The target is phosphate acetyltransferase from Enterobacteriaceae.

Target sequence: MSRTIMLIPTGTSVGLTSVSLGVIRAMERKGVRLSVFKPIAQPRSGGDAPDQTTTIVRASSSTTTAAEPLKMSHVESLLSSNQKDVLMEEIIANYHANTQDAEVVLVEGLVPTRKHQFAQALNFEIAKNVER

Starting antibody Fv: VH: EVKLDETGGGLVQPGRPMKLSCVASGFDFSEYRMNWVRQSPEKGLEWVAQISSAFSGGETYYSDSVKGRFTISRDDSKSSVYLQMNNLRVEDMGIYYCTGTYAYDDYWGQGTSVTVSS VL: DVVMTQTPLSLPVSLGDQASISCRSSQSLDVGYYYNYFRWYLQKPGQSPKVLIYKVSNLYSGVPDRFSGSGSGTDFTLKISRVEAEDLGVYFCSQDINRRLTFGGGTKLEIK

Predicted complex (target, then binder):
Amino acid sequence: MSRTIMLIPTGTSVGLTSVSLGVIRAMERKGVRLSVFKPIAQPRSGGDAPDQTTTIVRASSSTTTAAEPLKMSHVESLLSSNQKDVLMEEIIANYHANTQDAEVVLVEGLVPTRKHQFAQALNFEIAKNVER
Amino acid sequence: EVKLDETGGGLVQPGRPMKLSCVASGFDFSEYRMNWVRQSPEKGLEWVAQISSAFSGGETYYSDSVKGRFTISRDDSKSSVYLQMNNLRVEDMGIYYCTGTYAYDDYWGQGTSVTVSS
Amino acid sequence: DVVMTQTPLSLPVSLGDQASISCRSSQSLDVGYYYNYFRWYLQKPGQSPKVLIYKVSNLYSGVPDRFSGSGSGTDFTLKISRVEAEDLGVYFCSQDINRRLTFGGGTKLEIK
């Protein structure tokens, strides 16, 4: 039975990537089978560039897995067409498909920005639904 | 245990209305998008209507064959979804199933029979 | 709407045979994301449809491993390695892109 830890940022300047990497390294030192789940890519450069945490984990760890995040352009398309339920279904499906073999899953929550105000509501909905 | 329990079917004359109900249990109903799907020998399985989850605002969607005549609605406090069918036609006849979907979850009721005959 | 075409319409088999059922969609179901809404169902006489396979190839809980699903794009296949009496009935494929569910016309798996 896996356990889930979700990091939910309180603002834009909280260094979420650094906190995530610190937790990841601590878990790896203890030999934990860890999977990292970022629901939606939030690259610093914007657009559909690769997610920073996901890229670092894949490049630097052979034992920790990181699922491919949803692209922001796809997410924005679903939101603009009033398809929040489809978005949640895709997030939760991706979570389960990519975390089955983990002892611990670290969910990196979404950073609320001026452009992405939906992040707060989505973080809470994700936390609710990854528990089962 | 998941259960979807459809009621309200029966015999109705063409042009008349009928309302179907579906009561759900065993899952977090408000998170699921709910559908009505009907089945007839001639057309097989045919999607009728969908209502989105509460998180998505309860938006409604209809097949072209029923649009303007049928209304889907939900009451999350009662874990229920409804189908109001107006101006029923012979081609609307069949078994009506209530279904619920969330990601890979896909729940079906036992169905309620709708017979449209003069 | 996405049209789902199943073949064959009727599949007579002997118990223990392999069975293969095909489903073709009118447009690609590979929409570039992690969840594919393609499903296979079995409907036994007098019962509602029961989901067998979700996401093209994943067995639903309680479904025997003699069932398998495969495919991508527009072409999907359900296989039964050794048909048992409890497998008889009508098989349907379905898709759920853009909320407009569409179903295949069905394939009746029957003895002969």

All structures and binding effects here were computed rather than measured, and may be mistaken.

The first variant combined H:S52→Y and H:Y104→N (H: and L: mark the heavy and light chains, each numbered sequentially; unprefixed residues are the target's). H:S52, in CDR-H2, had grazed D85, while H:Y104, in CDR-H3, had rested on H96. The predicted effect was a far looser hold on the target. No reliable pose emerged, perhaps because tyrosine crowded a spot sized for serine.

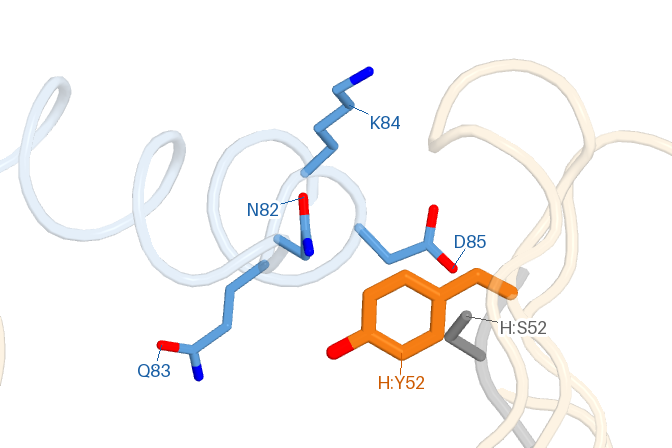
H:S52→Y near D85, with the old side chain gray, the new one orange and target residues blue. Dashes in these pictures mark polar contacts in a single prediction; the text counts only contacts that most of the models share.

H:E31→R and H:R33→G altered CDR-H1. The glutamate had paired with K128 near the like-charged E125, and the arginine had formed a salt bridge with E89. Predicted affinity stood far below that of the running best. The complex could not be placed confidently, plausibly because both charge pairs were gone.

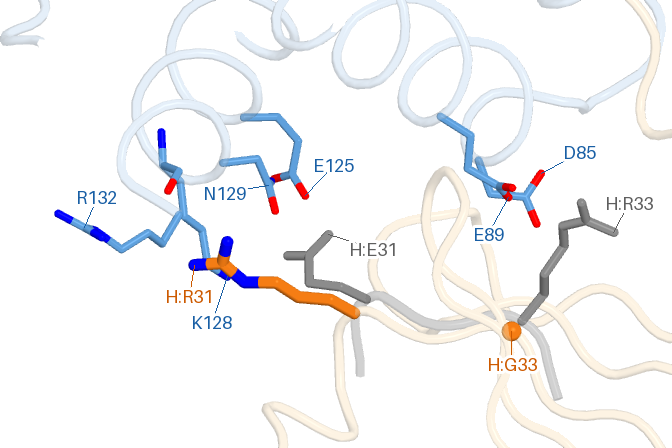
H:E31→R and H:R33→G on the earlier pose, near E89, E125 and K128.

In the H:A54→F, L:Y37→H variant, the original alanine had lacked steady contact and the tyrosine had skimmed E89 and E90. Set against the running best, it was a stronger predicted binder, and both substitutions were kept. H:F54 only brushed E125 and L:H37 made no steady contact, but H:F55 gained packing on D85 and H:S56 a backbone hydrogen bond to N82. The benefit may have been indirect.

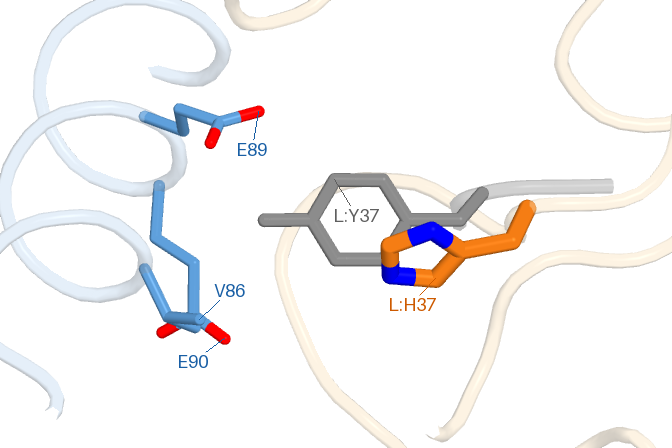
L:Y37→H beside V86, E89 and E90.

H:Y102→N replaced a ring lying against E89 and hydrogen-bonded to N129, while L:R99→T replaced a salt-bridge partner of D85. For this variant, the modelled interface bound worse. The antibody took a different pose, with H:N102 against R29. Losing both anchors probably made the original site less favorable.

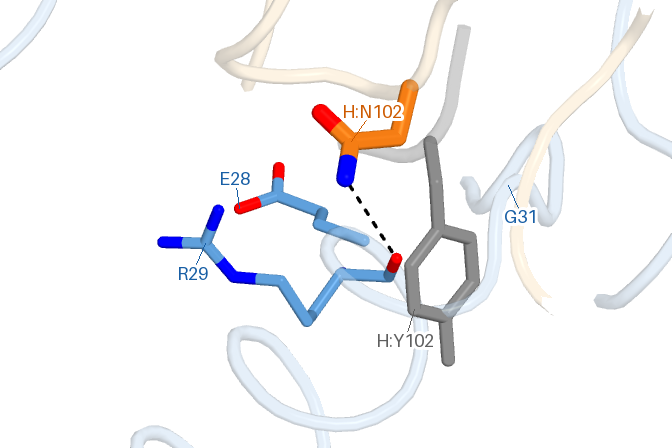
H:Y102→N in the new pose, near E28, R29 and G31.

Next came H:S52→L, at the light contact with D85, and L:Y35→N, where a CDR-L1 ring had covered E89, E90 and A93. The pair pushed predicted binding sharply downward. The pose shifted, H:L52 still only grazed D85, and L:N35 held no steady contact. Asparagine likely offered too little surface, though bulk at H:52 may again have hurt.

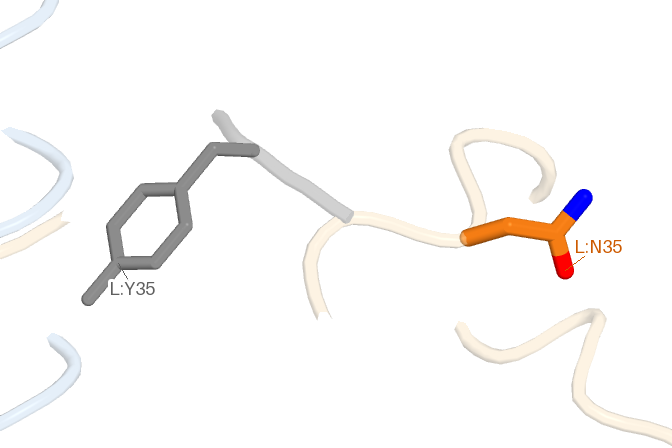
L:Y35→N, with the old binder laid onto the new pose.

H:S30→E, H:E31→I, H:Y102→F and L:Y34→Q arrived together. H:S30 had lacked steady contact, H:E31 had sat near E125, H:Y102 had touched E89 and N129, and L:Y34 had leaned on L70. The computed hold became tighter, and all four were carried forward. H:E30 formed a salt bridge with R132, against which H:I31 and H:F54 also packed. H:F102 lay on E89 and I92, while L:Q34 had no steady partner. Engaging R132 and removing a like-charge clash probably helped, but no substitution was tested alone.

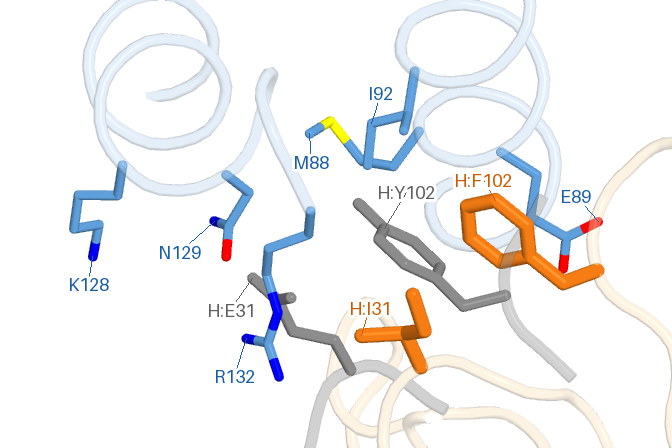
H:Y102→F and H:E31→I near E89, I92 and R132.

H:R33→I changed the arginine spanning D85, V86 and E89, and L:Y33→T changed a ring resting on E90. Affinity was predicted to stand far below that of the running best. No dependable pose was found. Isoleucine is nonpolar and could not have replaced the salt bridge to E89, a likely cause.

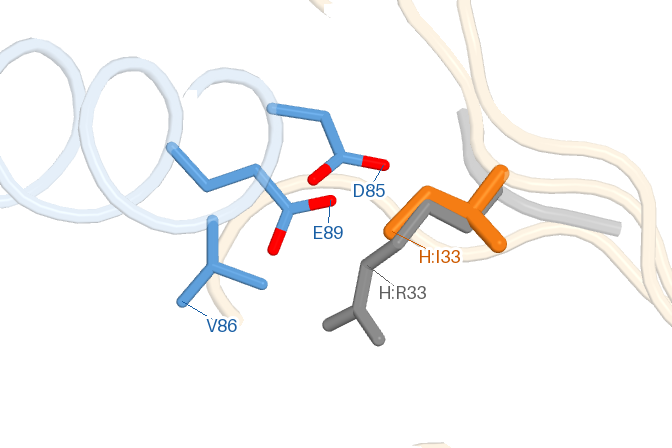
H:R33→I beside D85, V86 and E89.

L:G32→S in CDR-L1 and L:L101→W in CDR-L3 changed residues without steady target contacts. This variant was modelled as a stronger binder and became the running best. Neither new residue made steady contact either, yet H:Y104 gained packing on E90, and L:Y35 on L70 and H74. The substitutions may have repositioned neighboring loops; their own contacts did not explain the gain.

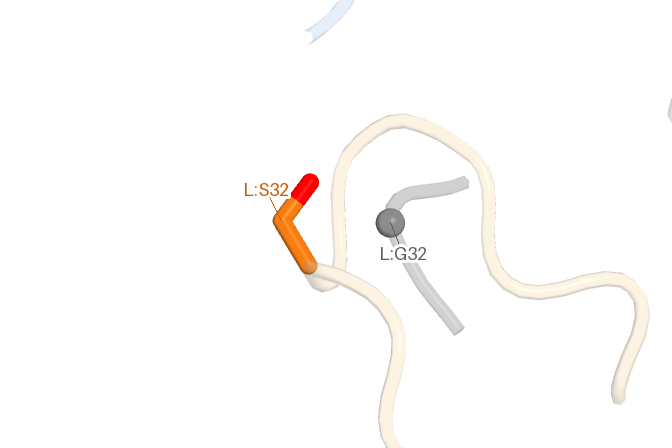
L:G32→S, with the old binder laid onto the new pose.

H:R33→Y was paired with H:S56→K. The arginine had contacted D85 and E89, and the serine had hydrogen-bonded to the backbone of D85. The interface was predicted to bind much worse, and no trustworthy pose remained. A positive charge at H:56 apparently could not make up for one removed from H:33, and lysine may also have fitted poorly.

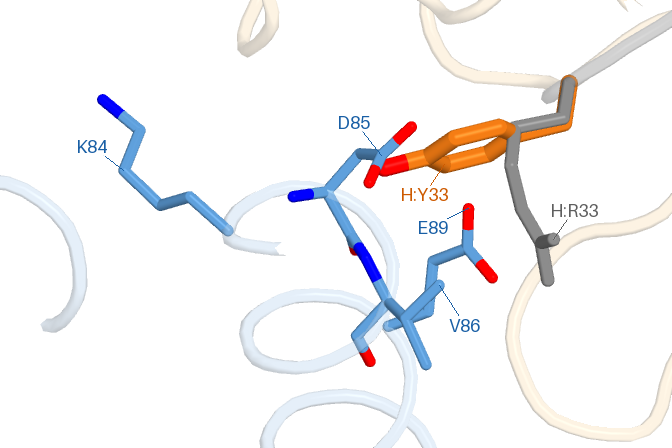
H:R33→Y on the earlier pose, near D85 and E89.

The following variant carried H:I31→L, H:S56→T, H:T101→D and H:Y104→F. The old residues had, respectively, packed on R132, bonded to D85, brushed E89, and covered E90 and A93. Together, the substitutions drove computed binding steeply downward, leaving the pose uncertain. Three were conservative, so repulsion between the new aspartate and E89 was a reasonable but untested explanation.

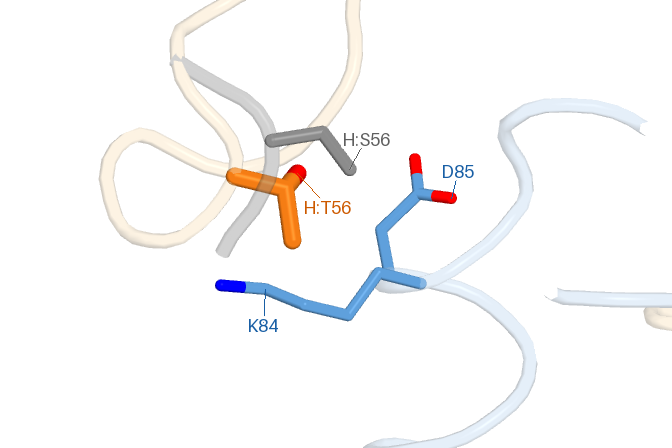
H:S56→T on the earlier pose, beside K84 and D85.

H:F55→D changed a ring nestled among D85, M88, I92 and N129, and H:Y104→L changed the ring over E90 and A93. The predicted hold was much looser. In a shifted pose, H:D55 had no steady contact, H:L104 met A93 and H96, and H:E30 lost R132. A carboxylate presumably suited neither the nonpolar M88 and I92 nor the acidic D85.

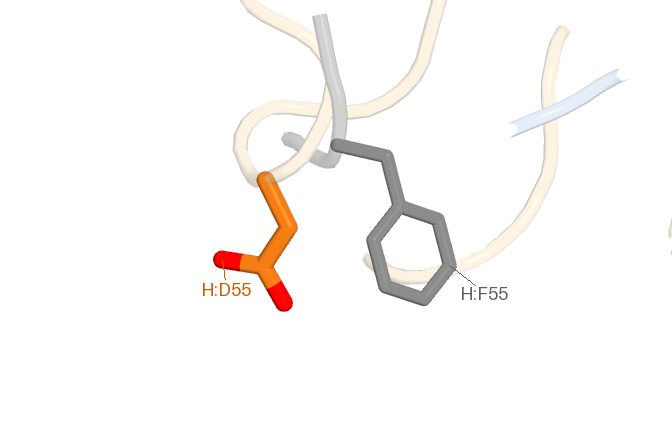
H:F55→D, with the old binder laid onto the new pose.

H:F55→L put another nonpolar side chain at that site, while L:Q34→Y restored the starting tyrosine where glutamine had come to bond with the backbone of E68. Modelled affinity stood well below that of the running best. H:L55 retained only N129, L:Y34 made no steady contact, and H:S56 lost its hydrogen bond to D85. Hydrophobicity without the ring's breadth seemed insufficient.

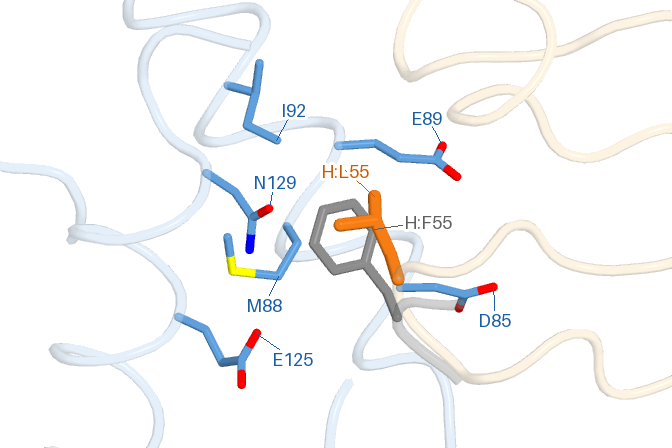
H:F55→L among D85, M88, I92 and N129.

H:F55→M and H:Y104→H again replaced the rings on M88 and I92 and on E90 and A93. Compared with the running best, the variant was a weaker predicted binder. H:M55 kept D85 and M88, H:H104 lay against H96, and H:E30 and H:F54 lost R132. Flexible methionine may have partly imitated phenylalanine, which would fit the smaller setback.

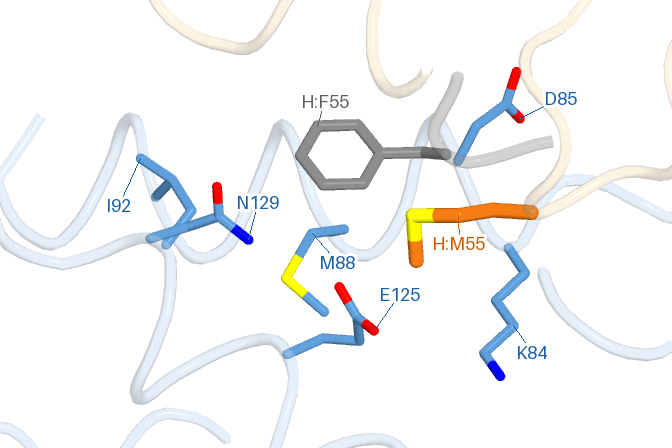
H:F55→M near D85, M88 and I92.

H:F54→N, H:E59→H, H:F102→H and L:Y35→T were made together. The originals had, in order, packed on R132, hydrogen-bonded to N82, lain on E89 and I92, and covered L70, K71 and H74. The computed interface bound far worse. The pose moved, H:H102 only skimmed the target, and the other three lacked steady contacts. Trading three large rings for smaller polar groups probably cost too much packing.

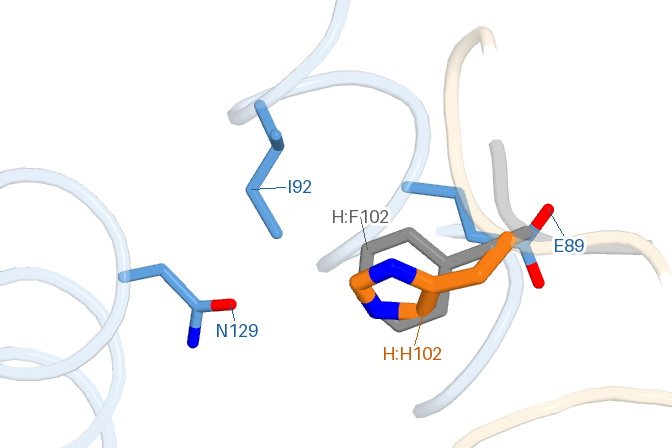
H:F102→H in the new pose, near E89, I92 and N129.

H:R33→D reversed the charge facing D85 and E89, and H:S53→H enlarged a residue that had brushed D85. The pair sent predicted binding far downward, with no credible pose. Aspartate would likely be repelled by both acids, although the failure of neutral replacements suggested that losing arginine was damaging in itself.

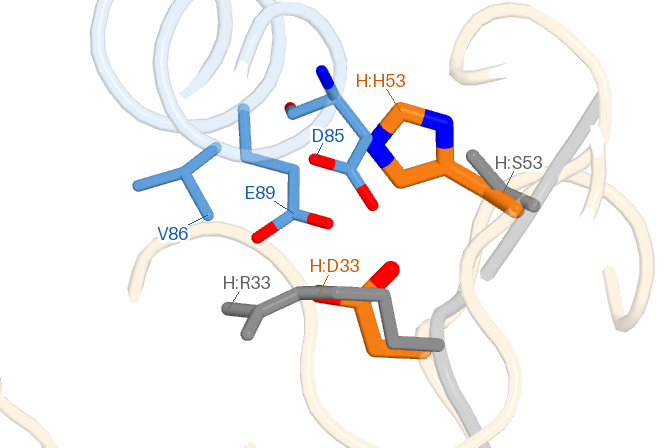
H:R33→D and H:S53→H on the earlier pose, near D85, V86 and E89.

H:F55→G and L:Y35→G removed the rings over M88 and I92 and over L70, K71 and H74. The expected hold was far looser. Neither glycine made steady contact, the pose shifted, and both salt bridges to R132 disappeared. The two rings had probably helped seat the whole antibody.

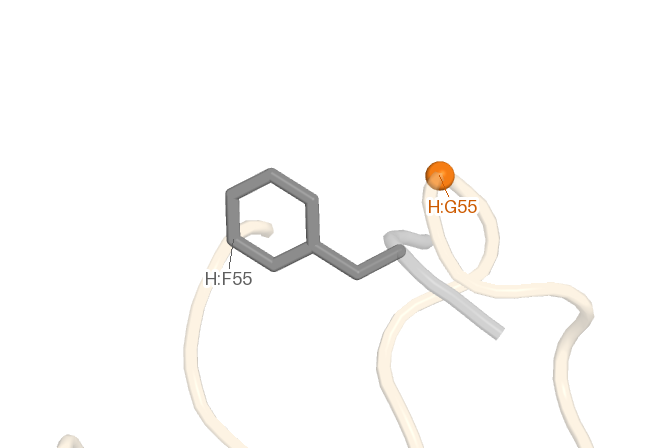
H:F55→G, with the old binder laid onto the new pose.

The best design overall carried H:S30→E, H:E31→I, H:A54→F, H:Y102→F, L:G32→S, L:Y34→Q, L:Y37→H and L:L101→W. It was predicted to bind far better than the start, with a confidently modelled interface.

Final sequence: VH: EVKLDETGGGLVQPGRPMKLSCVASGFDFEIYRMNWVRQSPEKGLEWVAQISSFFSGGETYYSDSVKGRFTISRDDSKSSVYLQMNNLRVEDMGIYYCTGTFAYDDYWGQGTSVTVSS VL: DVVMTQTPLSLPVSLGDQASISCRSSQSLDVSYQYNHFRWYLQKPGQSPKVLIYKVSNLYSGVPDRFSGSGSGTDFTLKISRVEAEDLGVYFCSQDINRRWTFGGGTKLEIK

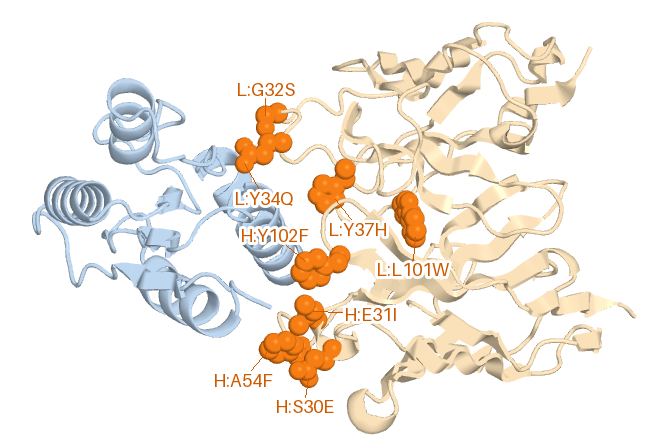
The final complex, with the target pale blue, the binder pale orange and side chains that differ from the start as orange spheres.

The predictions favored meeting the target's acidic helix with arginines, H:R33 at E89 and L:R99 at D85. Its R132 was best served by acids at H:28 and H:30, with nonpolar packing from H:I31 and H:F54. Large aromatic rings were preferred at H:55 over M88 and I92, H:102 over E89 and I92, H:104 over E90 and A93, and L:35 over L70, K71 and H74. Hydrogen bonds from H:S56 to D85, H:E59 to N82, H:A103 to E89, L:Q34 to E68 and L:H37 to E90 completed the interface.

Because substitutions always came in groups, individual preferences remained inferences. The predictions argued most consistently against replacing H:R33 or shrinking H:F55 and L:Y35, and more tentatively against enlarging H:S52 or H:S56, or placing acids beside D85 and E89.